# Fitting a minibinder to an S24/S26-family peptidase domain

The site on this peptidase S24/S26A/S26B/S26C domain-containing protein from Pseudomonadota poses a mixed chemical problem. Its strands expose small and branched hydrophobic side chains, while the neighbouring loops carry glycines, a glutamate and several arginines. A 65-residue helical binder has to negotiate both kinds of surface at once.

Target sequence: MTEGCAANEPYALRVMGDSMEPEFPDGIVIIVEPGGVLQSGSYVVAMHEGQHIFRQLVIEEGERWLLCPLKEGYPTLEISGSSAIKGVVVQKAGRRRADRKHYY

Starting binder: GVEDILRELRKYPDNAEKAIEFLKRIAPTVPDFELVEAFFLFVRGLPKEKRREYIKAFYEWFDKQ

This is the structural model for those sequences.
Amino acid sequence: MTEGCAANEPYALRVMGDSMEPEFPDGIVIIVEPGGVLQSGSYVVAMHEGQHIFRQLVIEEGERWLLCPLKEGYPTLEISGSSAIKGVVVQKAGRRRADRKHYY
Amino acid sequence: GVEDILRELRKYPDNAEKAIEFLKRIAPTVPDFELVEAFFLFVRGLPKEKRREYIKAFYEWFDKQ
């Protein structure tokens, strides 16, 4: 059953690049929930300048929403709120079973 | 790879149980990320009303491992 937009069910994306290392290495797959619960610390896929970007959501005082990389050398981006967020990462999968992990 | 797995999954558009049985059979021989990517690509091509059944069946297997 769906209660929202057309992309209500989870989907998979391949991680490209190293901005979310070491937790999300280049080449692994993440499973994204469009209707997932957003909270500070969530890993999210957002739309930024027409492109999908994968970051950690940090919500600071004053409703300041930041998209933070895990690796140094990448910019932290400020967004106006939840409308830019396409979904929450709920799982990752790498090469082997030991590389699987659930997220909230 | 992903394309081969997807091609085989597309043989089971009306039988989630058979699709999962296929994935179980190949799981020891392919990387997890290929299996997962192919499965979700396949599901996105299904009619919307079928997607939840396939995803539920997948997680019942995939999360028990």
């Amino acid at each position: 059953m769906t209660e929202g937009c057309a992309a209500n069910e989870p989907y998979a994306l391949r991680v490209m690049g190293d901005s979310m290392e070491p937790e999300f290495p280049d080449g692994i797959v993440i499973i994204v929930e469009p209707g997932g619960v957003l909270q500070s610390g969530s890993y999210v896929v957002a739309m930024h300048e027409g492109q999908h970007i994968f970051r950690q959501l940090v919500i600071e005082e004053g409703e300041r929403w930041l998209l933070c990389p895990l690796k140094e050398g990448y910019p932290t981006l400020e967004i106006s709120g939840s409308s830019a967020i396409k979904g929450v990462v709920v799982q990752k999968a790498g090469r082997r079973r030991a590389d699987r992990k659930h997220y909230y | 790879g992903v394309e081969d797995i997807l091609r085989e999954l597309r043989k089971y558009p009306d039988n989630a149980e058979k699709a999962i049985e296929f994935l179980k059979r190949i799981a020891p021989t392919v990387p997890d990320f290929e299996l997962v990517e192919a499965f979700f690509l396949f599901v996105r091509g299904l009619p919307k009303e079928k997607r939840r059944e396939y995803i539920k069946a997948f997680y019942e297997w995939f999360d028990k491992q």

Nothing here comes from experiment: the structures and the effects on binding are all computational predictions. Each design is made from the template, meaning the best binder so far, and compared with it. Substitutions are always in the binder.

## Design 1

Valine goes in place of Glu37, a helix 3 residue that grazes target Ala12, Arg14 and Val29. The design is inferior by the score and is set aside. It cannot be placed reliably on the target; losing an acid near Arg14 may matter, as may valine's modest helix propensity.

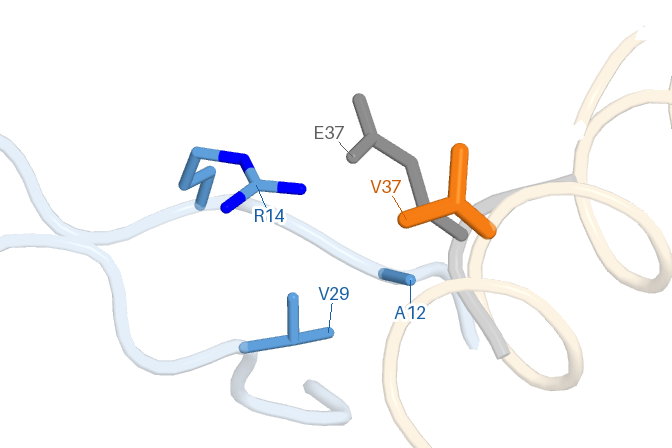
Valine (orange) in place of Glu37 (gray), with target Ala12, Arg14 and Val29 in blue. The close-ups each come from a single predicted structure, whose polar contacts are dashed; only those that persist from model to model count as bonds in the text.

## Design 2

In helix 4, lysine stands in place of Ile55, which rests against target Glu9 and Pro10. By the score this is inferior, and no dependable binding mode emerges. Although lysine could pair with the glutamate, the position probably needs compact hydrophobic packing.

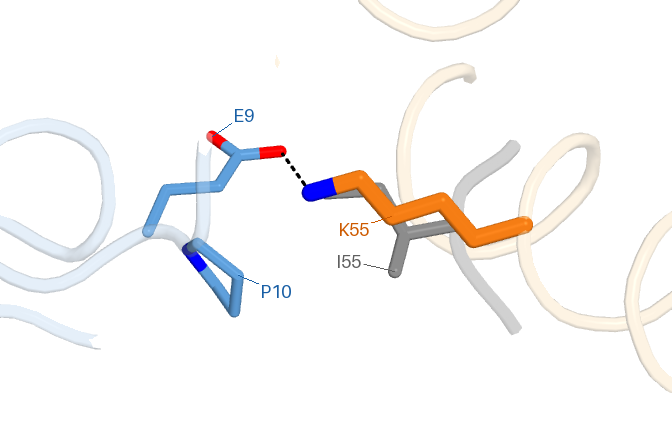
Lysine in place of Ile55, beside target Glu9 and Pro10.

## Design 3

This design has alanine in place of Phe33 and glutamate in place of Lys48. The helix 3 phenylalanine contacts target Val29, Gly94 and Arg95; the helix 4 lysine touches target Thr2. The pair is superior by the score and becomes the template.

Ala33 retains the Val29 contact and a backbone hydrogen bond to Gly94, which now bonds to binder Asp32 too. Glu48 only brushes target Ala6 and Glu9. A smaller residue 33 may let the backbones settle together, but neither substitution is tested alone.

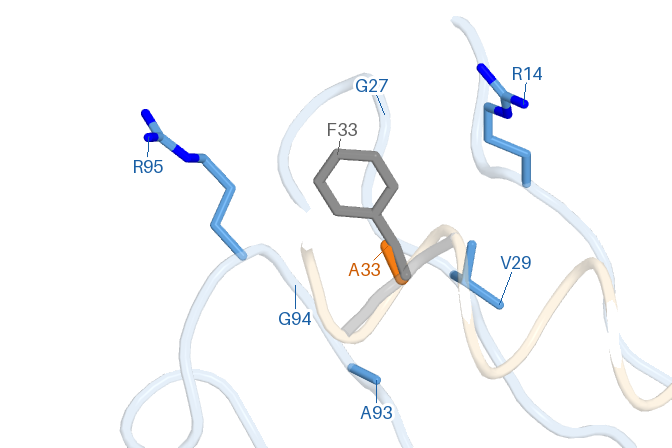
Alanine in place of Phe33, near target Val29, Gly94 and Arg95.

## Design 4

Here we have tyrosine in place of Glu37, methionine in place of Phe40 and glutamine in place of the peripheral Glu48. In this template Glu37 forms a salt bridge with target Arg14, and Phe40 covers target Pro10, Tyr11, Ala12 and Ile31. The result is far inferior by the score.

Tyr37 touches Ala12 without replacing the bridge, Met40 reaches only Ala12 and Ile31, and Gln48 remains marginal. Lost charge pairing and thinner hydrophobic cover could both contribute.

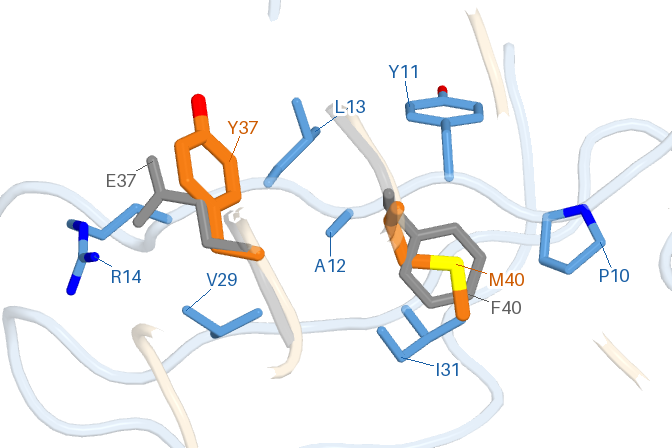
Methionine in place of Phe40 and tyrosine in place of Glu37, with target Pro10, Ala12, Arg14 and Ile31.

## Design 5

Tyrosine in place of Phe22 adds a hydroxyl to a helix 2 residue with no persistent target contact. The design is about level by the score, so the template stays. Tyr22 also lies off the interface, and nothing local explains why binder Asp63 loses its hydrogen bond to target Gln91.

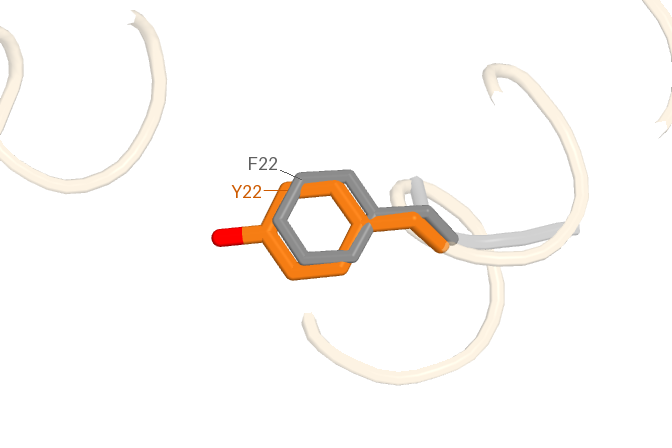
Tyrosine in place of Phe22, with no target residue near enough to show.

## Design 6

Glutamine in place of Asp32 accompanies tyrosine in place of Val36 and phenylalanine in place of Ile55. Asp32 bonds to the target's Gly94–Arg95 backbone and pairs with its Arg100; Val36 sits on target Val29 and Ile31, and Ile55 on target Pro10. By the score, the combination is far inferior. With no trustworthy complex to inspect, crowding by the rings and loss of the salt bridge remain conjectures.

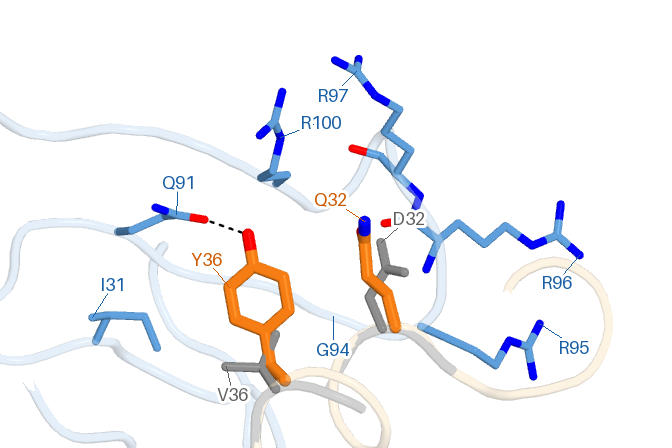
Glutamine in place of Asp32 and tyrosine in place of Val36, near target Ile31, Gly94, Arg95 and Arg100.

## Design 7

Serine goes in place of Asp32, the partner of target Arg100, with glutamine in place of Glu48, which skims target Ala6 and Glu9. This proves inferior by the score. Gln48 settles against Ala6, while Ser32 keeps only the backbone bond to target Gly94. Losing the salt bridge and the bond to target Arg95 is the likely cost.

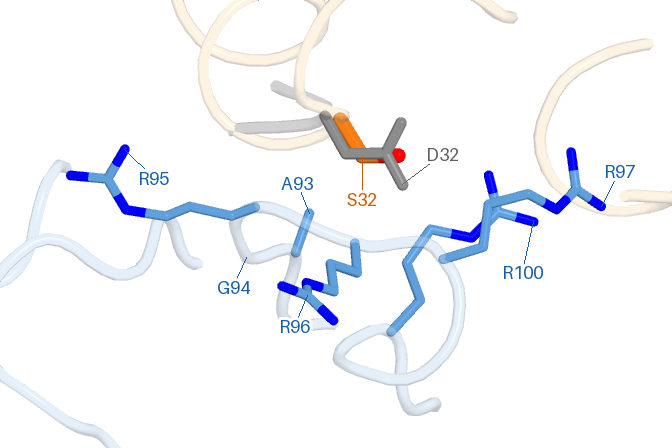
Serine in place of Asp32, beside target Gly94, Arg95 and Arg100.

## Design 8

Two loop positions change: isoleucine in place of Pro31, which touches target Arg95, and leucine in place of Gln65, which contacts target Arg97 and Arg100. The design is far inferior by the score.

The new residues still touch Arg95 and Arg97, respectively, but hydrogen bonds vanish from the backbone of binder residues 32, 62 and 65 to target Gly94, Arg100 and Arg97. The fit along this arginine-rich loop seems to loosen.

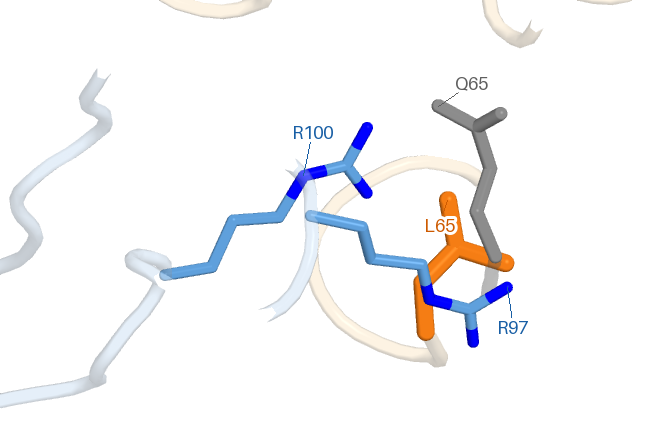
Leucine in place of Gln65, with target Arg97 and Arg100.

## Design 9

Tyrosine stands in place of Asp63, and lysine in place of Gln65. The helix 4 aspartate hydrogen-bonds to target Gln91 and His102; the glutamine lies against target Arg97 and Arg100. The outcome is inferior by the score.

Tyr63 spreads over target Ile31, Gln91, Arg100 and His102, but Lys65 disengages. Removing an acid and adding a base beside arginines may outweigh the extra packing.

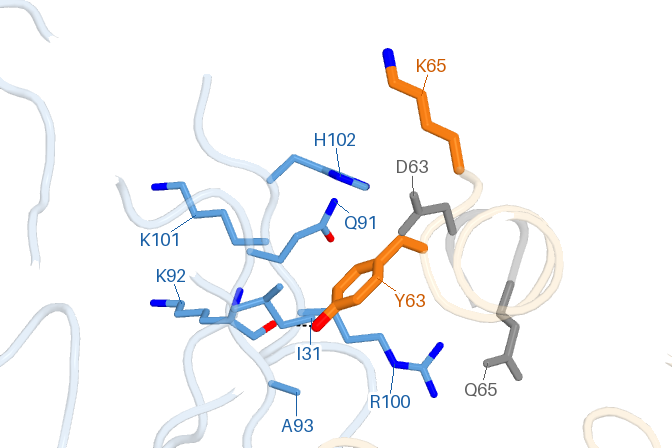
Tyrosine in place of Asp63 and lysine in place of Gln65, near target Gln91, Arg100 and His102.

## Design 10

This design puts aspartate in place of both Pro31 and Glu34, and leucine in place of Phe62. Pro31 touches target Arg95, Glu34 in helix 3 has no regular partner, and Phe62 contacts target Gln91 and Arg100. It is superior by the score, and all three substitutions carry forward.

Asp34 gains a salt bridge to target Arg14, Asp31 stays against Arg95, and Leu62 touches Arg100. Binder Asp32 nestles among target Arg96, Arg97 and Arg100. Several hydrogen bonds are lost, so better charge matching plausibly compensates, though the credit cannot be divided.

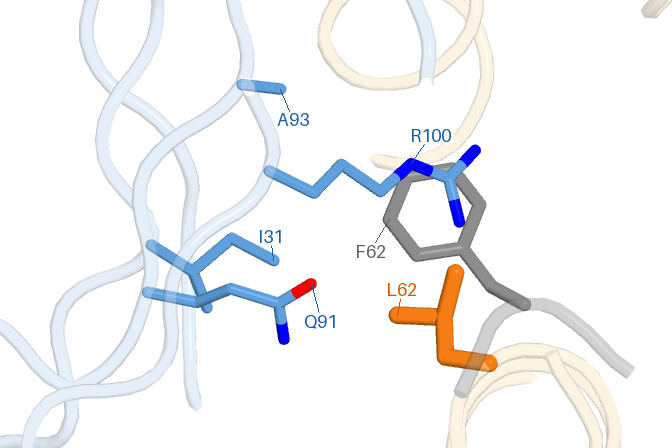
Leucine in place of Phe62, with target Ile31, Gln91, Ala93 and Arg100.

## Design 11

Glutamine goes in place of Tyr59, a helix 4 residue that leans on target Pro10 and hydrogen-bonds to target Glu33. By the score, the substitution is inferior. Gln59 makes no lasting target contact, suggesting that a flexible polar chain replaces neither of tyrosine's roles.

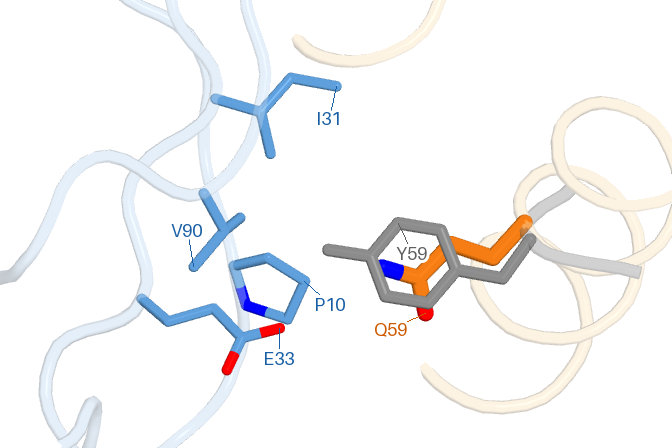
Glutamine in place of Tyr59, near target Pro10, Ile31 and Glu33.

## Design 12

Leucine goes in place of the same Tyr59, with its contacts to target Pro10 and Glu33. This design is superior by the score and becomes the template.

Leu59 lightly touches target Pro10, Ile31 and Gln91. Binder Gln65 gains packing against target Arg97, but it does so with Gln59 too. The contacts do not really explain the gain; leucine's moderate size, nonpolar surface and preference for helices may help.

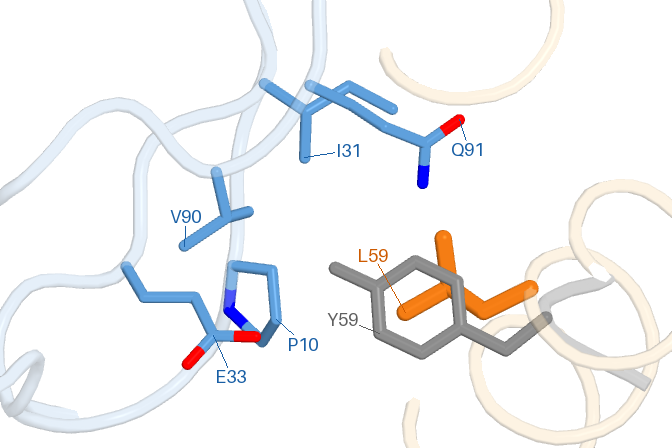
Leucine in place of Tyr59, near target Pro10, Ile31 and Gln91.

## Design 13

Tryptophan in place of Asp34 comes with glutamine in place of Leu62. The aspartate pairs with target Arg14, and the leucine now rests on target Gln91. The pair is inferior by the score.

Trp34 scarcely reaches Arg14. Gln62 hydrogen-bonds to target Arg97 and Arg100, while binder Gln65 loses its bond to Arg97. The new bonds apparently do not repay the lost salt bridge and packing.

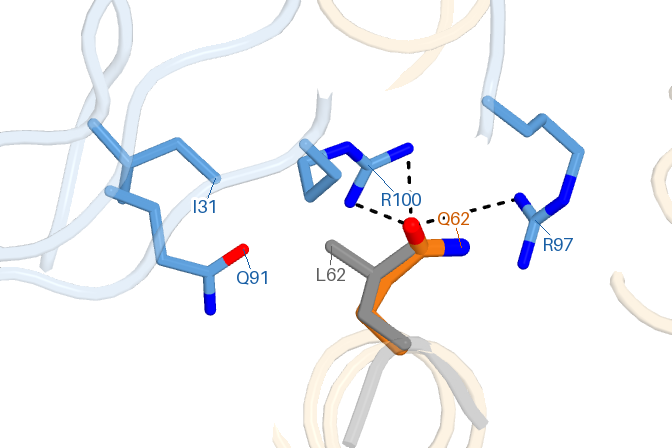
Glutamine in place of Leu62, beside target Gln91, Arg97 and Arg100.

## Design 14

The substitutions are serine in place of Asp32, methionine in place of Arg51 and valine in place of Ile55. Asp32 engages the target's arginine-rich loop. Arg51, on helix 4, bonds to the backbone of target Gly4 and pairs with target Glu9, while Ile55 covers Glu9 and Pro10. Together they are far inferior by the score.

Ser32 and Met51 form no salt bridges, and Val55 touches only Pro10. Binder Arg52 takes over the pairing with Glu9, but this seems too little to offset losses on both flanks.

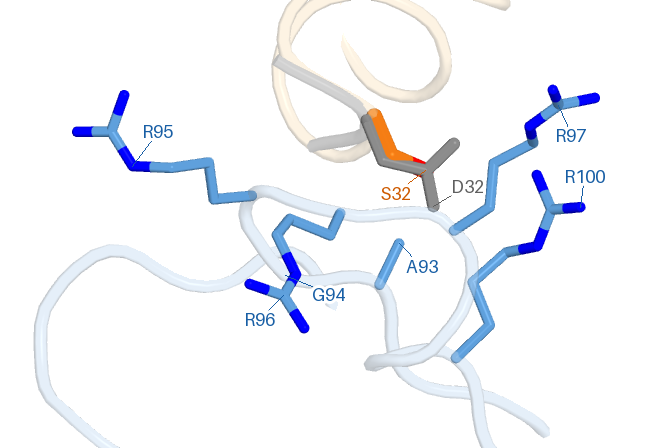
Serine in place of Asp32, with target Arg95, Arg96, Arg97 and Arg100.

## Design 15

Aspartate stands in place of Phe40, arginine in place of Leu59 and isoleucine in place of Asp63. Phe40 covers the target's hydrophobic patch around Pro10 and Ile31, Leu59 borders it, and Asp63 bonds to target His102. The design is far inferior by the score and finds no convincing orientation. Burying charge against that patch is a likely penalty.

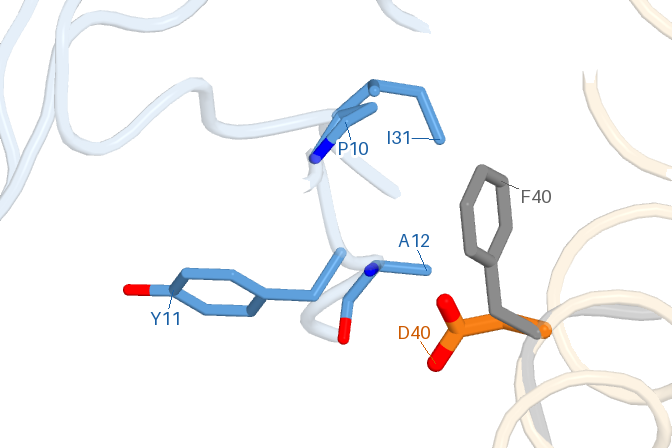
Aspartate in place of Phe40, with target Pro10, Tyr11, Ala12 and Ile31.

## Design 16

Serine goes in place of Asp63 and tyrosine in place of Gln65, residues that hydrogen-bond to target His102 and Arg97, respectively. By the score this is inferior.

Tyr65 contacts target Arg97 and Arg100, but Ser63 hardly meets His102, and binder Asp32 loses contact with target Arg96. Serine may be too short to do the aspartate's job.

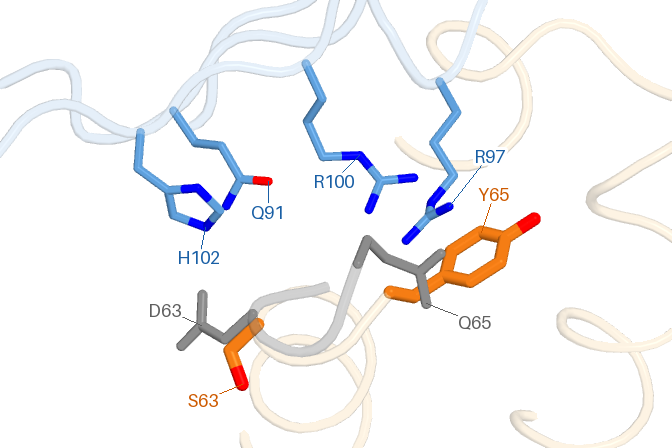
Tyrosine in place of Gln65 and serine in place of Asp63, near target Arg97, Arg100 and His102.

## Design 17

Asparagine in place of Arg44 joins tryptophan in place of Leu59 and arginine in place of Asp63. Arg44, on helix 3, grazes target Gly4 and Cys5; Leu59 edges the hydrophobic patch; Asp63 bonds to target His102. The result is far inferior by the score.

Trp59 lies against target Pro10 and Ile31, but neither Asn44 nor Arg63 holds a contact, and binder Arg51 loses packing against target Glu9. Charge reversal near the basic loop is one plausible cause.

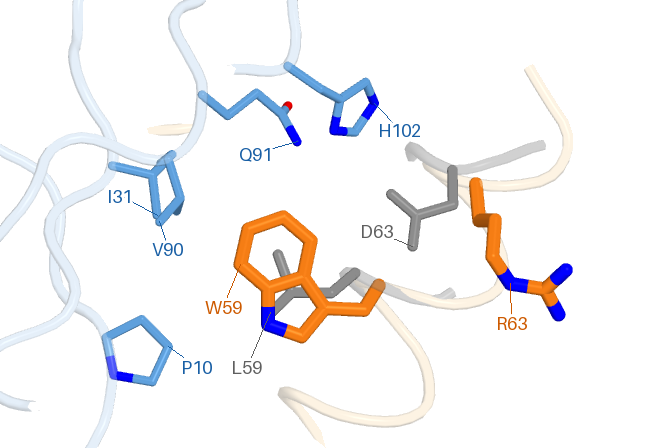
Tryptophan in place of Leu59 and arginine in place of Asp63, with target Pro10, Ile31 and His102.

## Design 18

Methionine goes in place of Arg51, the partner of target Gly4 and Glu9, and isoleucine in place of Asp63, the partner of target His102. This is far inferior by the score.

The new side chains still touch Glu9 and His102, but cannot reproduce the polar bonds, and binder Arg52 again pairs with Glu9. Nonpolar contact appears to be a poor replacement at one or both positions.

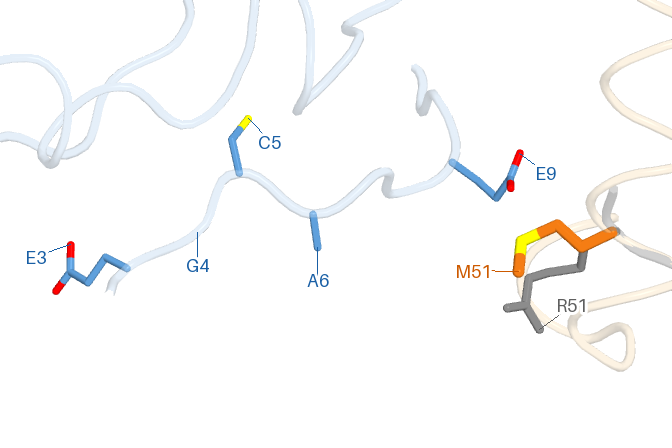
Methionine in place of Arg51, beside target Gly4 and Glu9.

## Design 19

This design has glutamate in place of Phe40, aspartate in place of Glu48 and phenylalanine in place of Leu59. Phe40 and Leu59 respectively cover and border the hydrophobic patch, while Glu48 brushes target Ala6. It is far inferior by the score, with no reliable docking arrangement. As in design 15, an acid at position 40 is the natural suspect, although it is never tested alone.

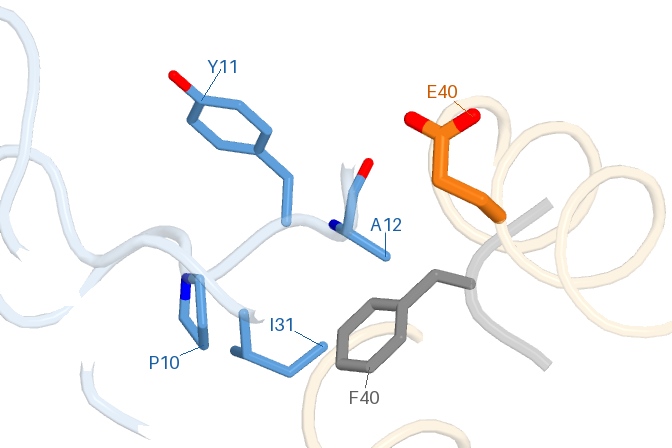
Glutamate in place of Phe40, with target Pro10, Tyr11, Ala12 and Ile31.

## What this target wants

The best binder is design 12, far superior to the start by the score and with a confidently predicted interface. It carries Asp31, Ala33, Asp34, Glu48, Leu59 and Leu62.

Its sequence: GVEDILRELRKYPDNAEKAIEFLKRIAPTVDDADLVEAFFLFVRGLPEEKRREYIKAFLEWLDKQ

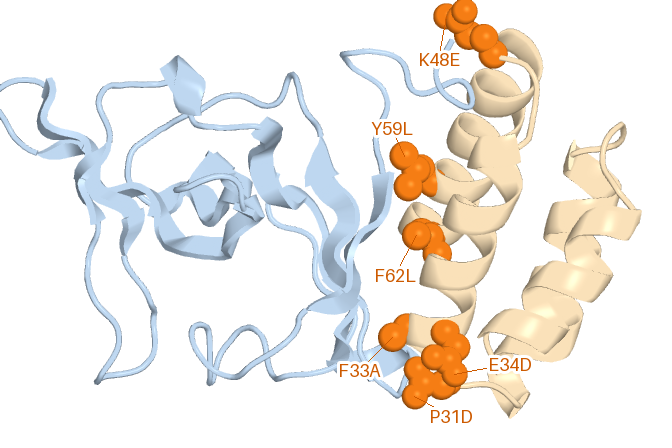
The final complex, with the target pale blue, the binder pale orange and side chains that differ from the start as orange spheres.

The predictions favor a hydrophobic centre: binder Phe40 across target Pro10, Tyr11, Ala12 and Ile31, compact Ala33 and Val36 against target Val29, and Ile55 against target Glu9 and Pro10. At its edge, leucine suits binder position 59 better than tyrosine or glutamine, and Leu62 rests on target Gln91.

Around that centre they favor matched polar partners. Binder Asp34 and Glu37 pair with target Arg14, Asp32 with target Arg100, and Arg51 with target Glu9. Binder Asp63 and Gln65 hydrogen-bond to target His102 and Arg97, while the backbone of residues 32 and 33 bonds to that of target Arg95 and Gly94.

They disfavor charge at binder positions 40 and 55, added bases near the arginine-rich loop, and trading salt bridges or the His102 bond for nonpolar contact. Single substitutions support the preferences at 37, 55 and 59; the others are inferred from combined changes and are less certain.